# Changes to a nanobody against an ABM domain-containing protein

The target is an ABM domain-containing protein from Gammaproteobacteria, and the binder is a nanobody (VHH). All structures and effects on binding described here come from calculation rather than experiment.

Target sequence: MNPQIVIALYKPHEGKDADLRALIDQHIPTLRKLELITDRPALLARSRNGTYVEIFEWRESGRAHEHPEVARIWEAMEQVADLPSLDSLEEASRAFPHFQPVR

Starting design: EVQLVESGGGLVQAGDSLRLSCTASGRTSSIGATAWFRQAPGKEREFVSVIAWFDDSTDYADSVRGRFSISADSAKNTVYLQMNSLKPEDTAVYYCAVRNGFLTREYLRPSYYDHWGQGTQVTVSS

Co-folded model of the target and the binder:
Amino acid sequence: MNPQIVIALYKPHEGKDADLRALIDQHIPTLRKLELITDRPALLARSRNGTYVEIFEWRESGRAHEHPEVARIWEAMEQVADLPSLDSLEEASRAFPHFQPVR
Amino acid sequence: EVQLVESGGGLVQAGDSLRLSCTASGRTSSIGATAWFRQAPGKEREFVSVIAWFDDSTDYADSVRGRFSISADSAKNTVYLQMNSLKPEDTAVYYCAVRNGFLTREYLRPSYYDHWGQGTQVTVSS
């Protein structure tokens, strides 16, 4: 499949923001090291309800889940966060939504 | 809640093709992966194929690789399994199953999946 930009949402469980942030900080560098994403810079933002919004571009047809380093990060994220749909955010119902940058 | 309905099974001759469909309805927005499993009489369910949305990936059991193809039509909430060059050994009930969230390395295991369809019979005569 051709490269695709993905918008991934991570909403931390109560009390788990720091744990989730540590995993998010590992996520893109791991994908980049494994050459699973393009050179396009990723964005990390935060919604008003505390959901992280990670935007990046997969390289053609990845099998990211097969890499143990990636699987470890994803499995850990599921223990500390929900993976909601974009339309769960209040920002999604308005034109010109704004998000807080995270780095 | 998610409901899954398989269709497209039937009786065919060895060498024939069939296309199975798995249509999801209900609370489908959290589905991150859809898989096909099959179960022959007296055997345990075995992995056939999976498609995942996050990394846009597919995988196949070795016994079907090159003969079966999984694809999706997100507009219809439907996942297809195209089965070519069918063999008597492919005779089974085929089930679709879904998992919310990421596809991780446990996708071969039936217990990994959150919701299952009722199954559709595929019978391949020699």

Numbering is sequential along each chain rather than by an antibody scheme.

The starting design sits on the target through CDR2 and CDR3. In CDR2, F54 lies against target V6, A8, H27, F56, W58 and W74, with a backbone hydrogen bond to W58. Binder D55 and S57 hydrogen-bond to target H65, while binder D56 and T58 reach target M1 and R63, respectively.

In CDR3, R99 forms a salt bridge with target E78, and F102 rests on target W74, M77, E78 and L83. Binder L103 and Y107 touch target H65, T104 meets target E75, and R105 meets target A71.

## 1. D55Y/F102T

The predicted effect of D55Y/F102T is strongly negative, and the starting design remains the current lead. Binder D55 normally hydrogen-bonds to the backbone of target A64 and H65, while F102 covers a largely hydrophobic patch. The variant cannot be placed reliably, so its contacts are unknown, and either change could be responsible.

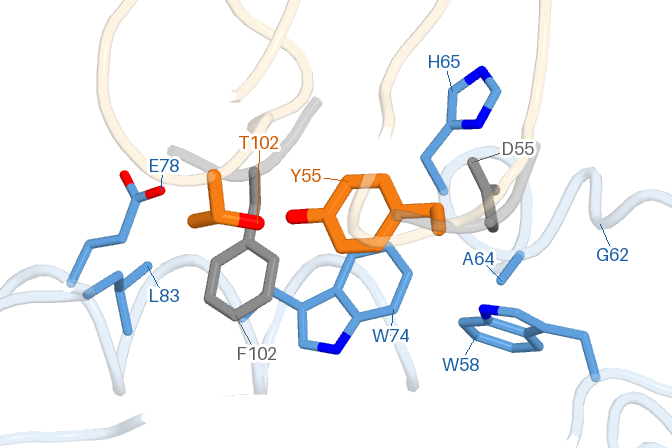
D55Y/F102T, with old side chains in gray, new ones in orange and target residues, including W58, H65, W74 and L83, in blue. Dashes in these pictures mark polar contacts in a single prediction; the description keeps to bonds found in a majority of the models.

## 2. R105P

R105P is predicted to bind more weakly than the current lead. Proline keeps the arginine's contact with target A71, but binder D55 stops resting against target A64. Proline restricts the backbone, so a small shift in how the loops sit may be involved.

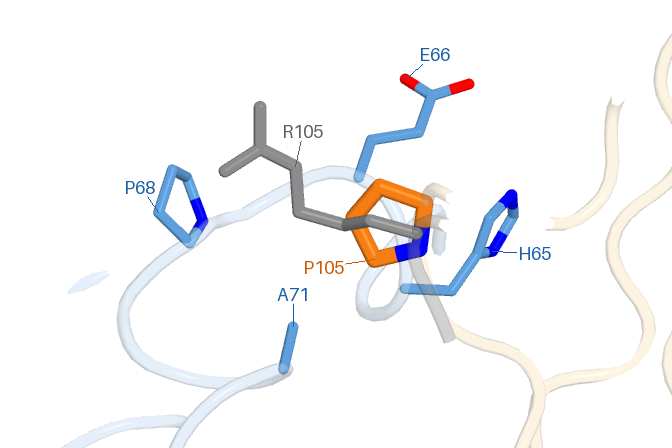
R105P beside target H65, E66, P68 and A71.

## 3. R105S/Y107R

R105S/Y107R leaves predicted binding about the same and is not kept. Binder position 105 trades contact with target A71 for a hydrogen bond to target E75. At 107, arginine only grazes target H65, where tyrosine lay against it. A gain may offset a loss, or neither may matter much.

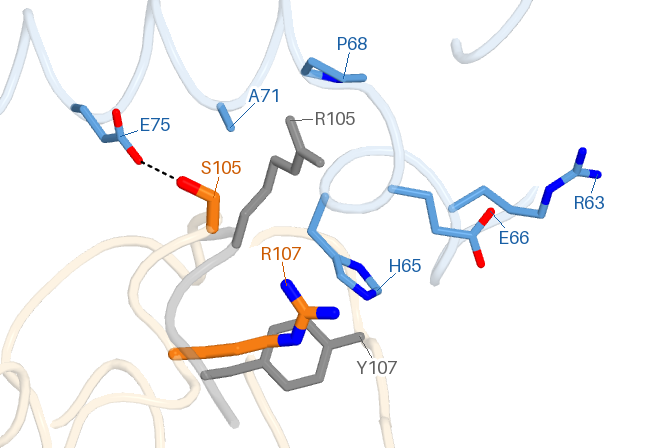
R105S/Y107R with target residues including H65, A71 and E75.

## 4. F102A/L103V

The calculation strongly disfavors F102A/L103V. Both binder side chains shrink, removing the ring that covers target W74, M77 and L83 and shortening the reach toward target H65. No dependable bound arrangement emerges. Both variants so far with a small residue at 102 fare very poorly, which suggests the ring matters, though neither isolates it.

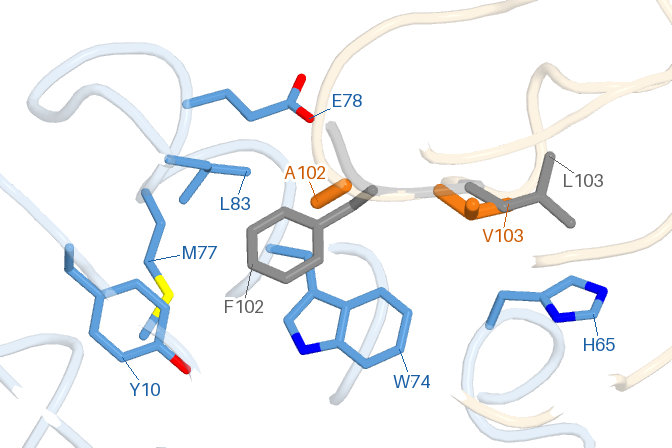
F102A/L103V laid onto the earlier design's pose, near target H65, W74, M77 and L83.

## 5. T104S

For T104S, the predicted effect is negative. Binder T104 packs against target E75, whereas serine hardly reaches it. Serine keeps the hydroxyl and lacks only a methyl group, so that group probably supplies useful contact or helps orient the side chain.

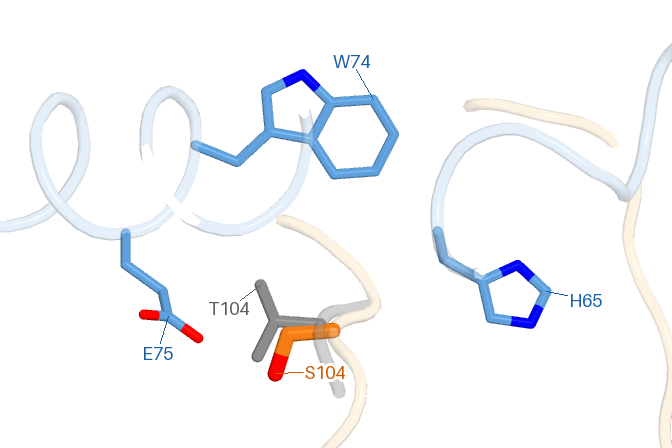
T104S near target H65, W74 and E75.

## 6. L103F/R105Q

L103F/R105Q is disfavored by the calculation. Binder F103 lies against target H65, as leucine does. Binder Q105 leaves target A71 for target E66, touching it and hydrogen-bonding to its backbone. The new bond does not bring a net gain, and the contacts do not show which change is costly.

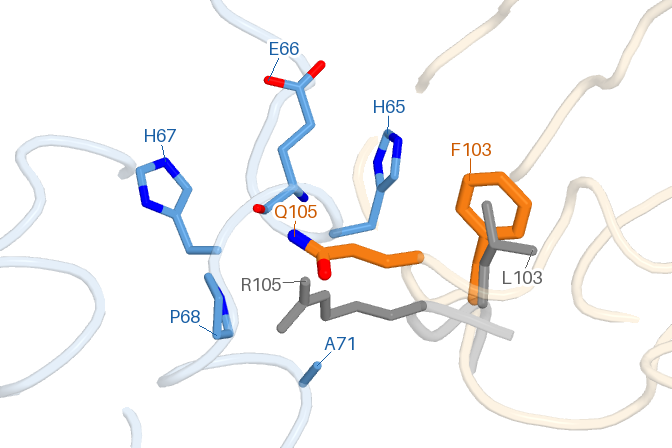
L103F/R105Q beside target H65, E66, H67, P68 and A71.

## 7. T58V/L103N

Weaker binding is predicted for T58V/L103N. Binder position 58 loses its backbone hydrogen bond to target R63, and N103 replaces nonpolar contact with target H65 by a hydrogen bond. Elsewhere in the binder, Y107 also bonds to H65 and F102 reaches target Y10, but R105 leaves target A71. The added hydrogen bonds may not repay the cost of taking polar groups out of water.

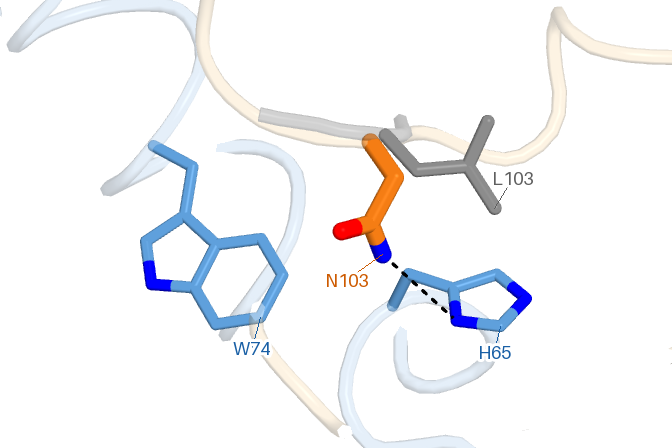
L103N with target H65 and W74.

## 8. F102W/R105L

F102W/R105L has a negative predicted effect. Tryptophan keeps target W74 and L83 and reaches A8 and Y10, but gives up M77 and E78, including the backbone hydrogen bond. Binder L105 touches target P68 as well as A71, while binder F54 loses target V6. The larger ring may sit differently and disturb F54, though its effect is not isolated.

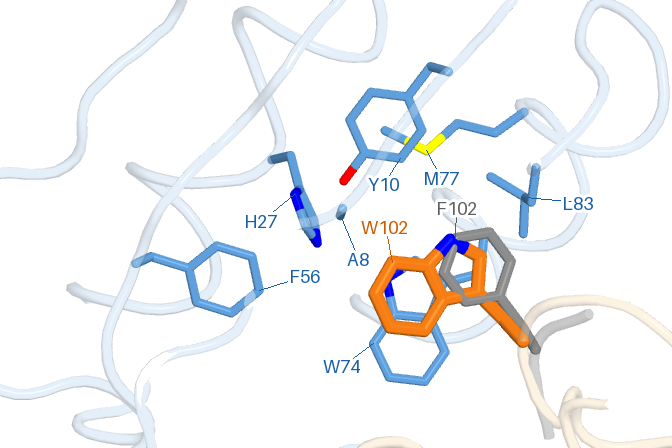
F102W among target residues including A8, Y10, W74, M77 and L83.

## 9. D59A

D59A is essentially neutral in the calculation and is not carried forward. Neither aspartate nor alanine at this CDR2 position holds a persistent contact with the target, consistent with the charge contributing little in this design.

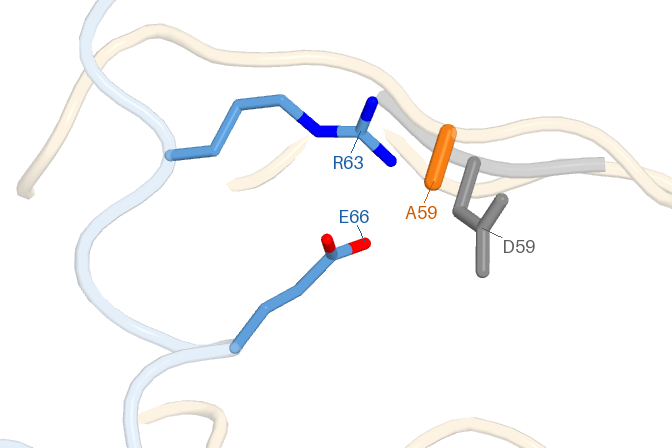
D59A with target R63 and E66.

## 10. D55N

D55N is predicted to bind more weakly. Asparagine still touches target W58, but loses the packing on A64 and W74 and the hydrogen bonds to A64 and H65. Neighboring binder F54 also loses target A8 and H27. Since size hardly changes, the likely explanation is that a charged carboxylate accepts hydrogen bonds from this stretch of backbone better than a neutral amide does.

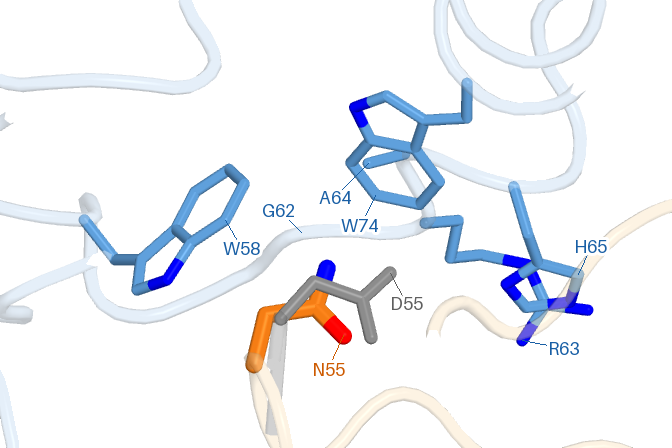
D55N near target W58, A64, H65 and W74.

## 11. W53Y

W53Y is favored by the calculation and becomes the current lead. Neither ring makes a lasting contact with the target, so the contacts do not explain the gain. An indirect effect on CDR2, which carries F54 immediately next to this position, is possible.

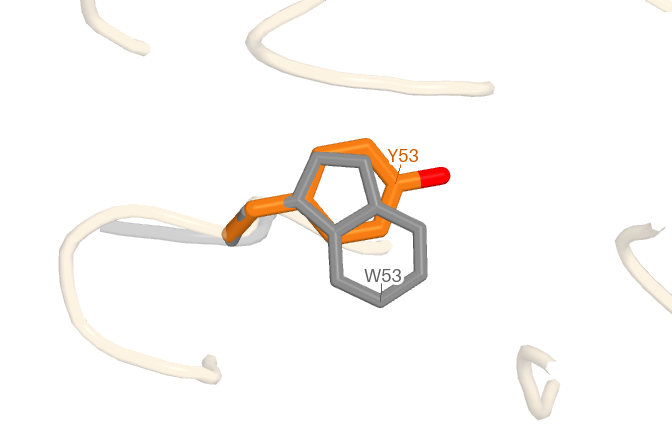
W53Y, with no target residue close enough to be drawn.

## 12. D55E/E106R

D55E/E106R is predicted to bind more tightly, and both changes join W53Y in the current lead. Before the change, binder D55 touches target W58, A64 and W74, and in the W53Y design it hydrogen-bonds only to the A64 backbone. E55 lies along target W58, G62, A64 and H65, keeping that bond and adding bonds to the backbone and side chain of H65. Binder S57 gains a bond to the target G62 backbone.

Binder position 106, previously clear of the target, now brushes target E75. A longer reach for the carboxylate at 55 and a positive charge near an acidic helix could both help, but their shares cannot be separated.

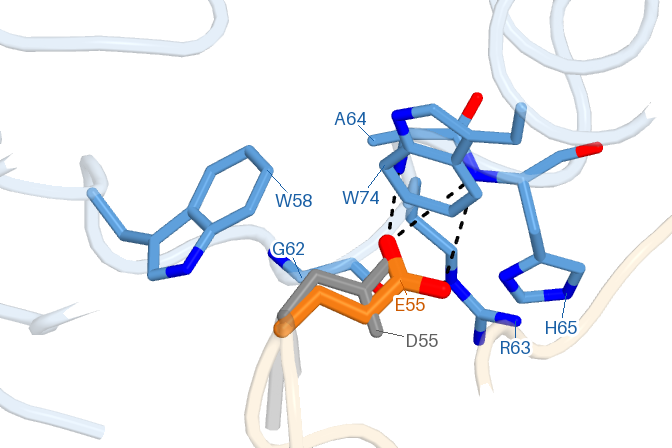
D55E beside target W58, G62, A64, H65 and W74.

## 13. L103I

The predicted effect of L103I is negative. Both isomers rest on target H65. Farther away, binder S29 gains a hydrogen bond to target S85, while binder D59 loses a salt bridge that it makes with target R63 in the current lead. Branching closer to the backbone may shift how the binder sits.

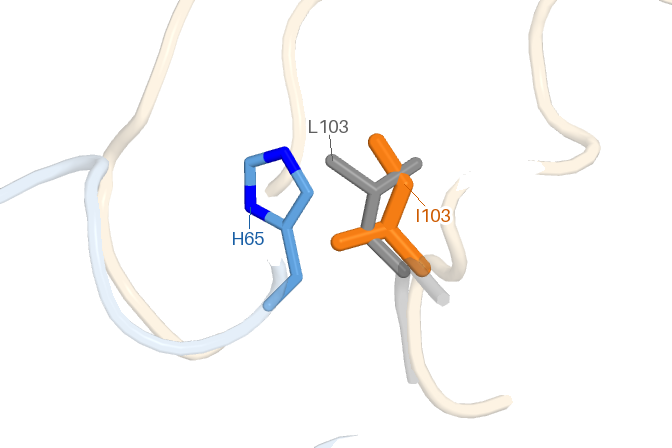
L103I next to target H65.

## 14. F102L

F102L is disfavored by the calculation. In the current lead, binder F102 spans target Y10, W74, M77, E78 and L83. Leucine retains the backbone hydrogen bond to E78 but packs only against W74 and L83. CDR2 also loses contacts, between E55 and the target A64 backbone and between S57 and target G62. This single change suggests that the patch needs the breadth of a phenyl ring as well as hydrophobicity.

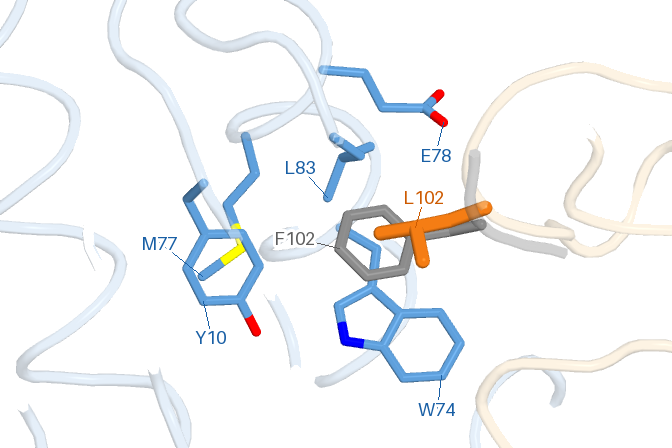
F102L among target Y10, W74, M77, E78 and L83.

## 15. D56V/F102L

D56V/F102L is predicted to bind more weakly than the current lead. Binder D56 only skims target M1 and Q4, whereas V56 makes a backbone hydrogen bond to target S61. Binder S57 loses its bond to target G62, and L102 again covers less of its patch. Whatever valine contributes, it appears insufficient to make up for the missing ring.

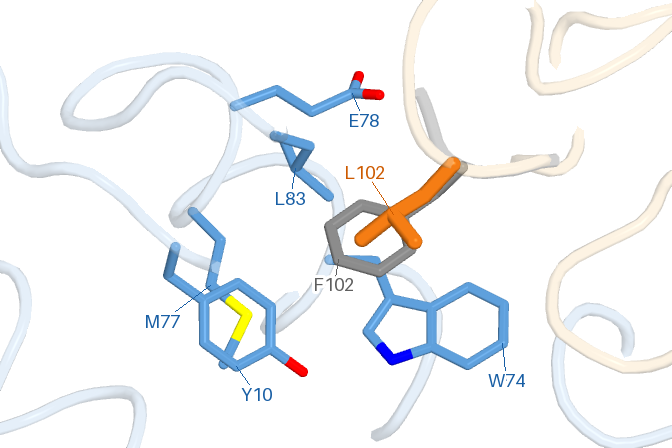
F102L with target Y10, W74, M77, E78 and L83.

## 16. E55Y/D59E

For E55Y/D59E, the predicted effect is negative. Binder Y55 contacts target W58, A64, H65 and W74 and bonds to the H65 side chain, but loses the bonds to the A64 and H65 backbone. Binder E59 keeps the salt bridge to target R63 and adds packing and a hydrogen bond with H65, yet sits near the like-charged target E66. Binder S57 no longer packs against target G62. Losing the carboxylate at 55 is a plausible cause, as with D55N, and repulsion may add to it.

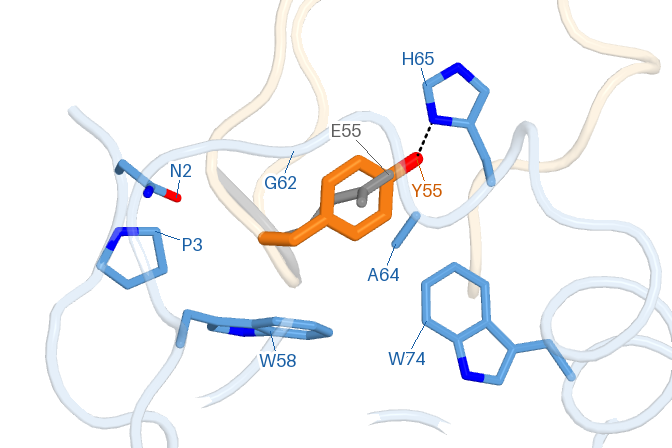
E55Y near target residues including W58, A64, H65 and W74.

## 17. R105P/Y113F

The calculation favors R105P/Y113F, which becomes the current lead. Binder position 105 moves from target E66, P68 and A71 onto target H65, while position 113 has no stable target contact before or after. Binder T104 gains target A71 and W74, and S29 bonds to target S85. In exchange, binder L103 and Y107 leave H65, and S57 loses its bond to target G62.

R105P alone is disfavored in the starting design, so proline is not helpful in every setting. The difference may come from the changes adopted since then, from Y113F, or from both.

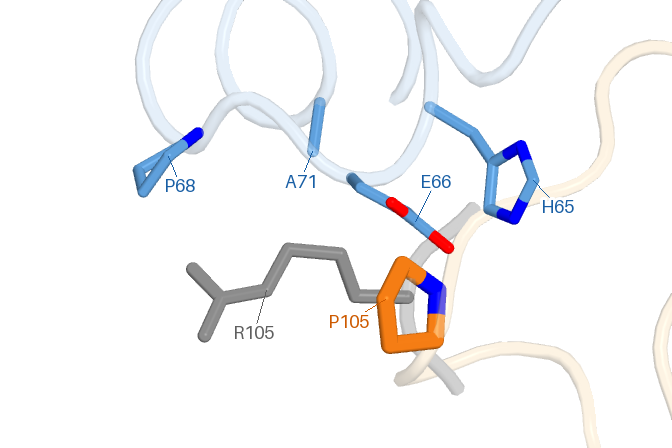
R105P with target H65, E66, P68 and A71.

## The final design and what this target wants

The best design carries W53Y/D55E/R105P/E106R/Y113F. It is predicted to bind far more tightly than the starting design, and its interface is modelled with confidence.

Final sequence: EVQLVESGGGLVQAGDSLRLSCTASGRTSSIGATAWFRQAPGKEREFVSVIAYFEDSTDYADSVRGRFSISADSAKNTVYLQMNSLKPEDTAVYYCAVRNGFLTPRYLRPSYFDHWGQGTQVTVSS

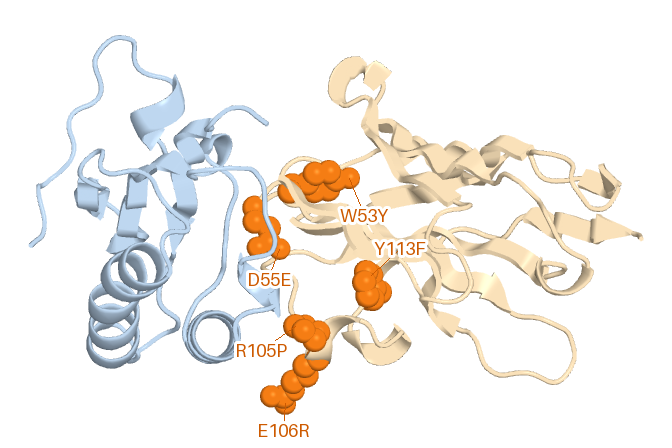
The whole final complex, with the target in pale blue, the binder in pale orange and side chains that differ from the start as orange spheres.

The predictions favor an interface built around binder F54, E55 and F102. F54, never varied here, lies against the mostly nonpolar target surface around V6, F56, W58 and W74. At 102, phenylalanine suits target W74, M77 and L83, and every variant with a smaller or larger residue is disfavored. Position 55 appears to need a carboxylate for the backbone of target A64 and H65, so asparagine and tyrosine are best avoided.

Along the target's acidic helix, the favored design pairs binder R99 with target E78 and binder R106 with target E75, with binder Y107 against both glutamates. Threonine is preferred to serine at 104, and no variant replacing L103 improves the prediction. Binder D59 pairs with target R63, although like charges remain close: D59 near target E66, and binder framework R65 near target R63.

Tyrosine is favored over tryptophan at binder position 53 without steady target contact, while P105 and F113 are supported only together and in this background. Overall, the predictions favor preserving the aromatic packing and the carboxylate's bonds to the target backbone over adding hydrogen bonds elsewhere.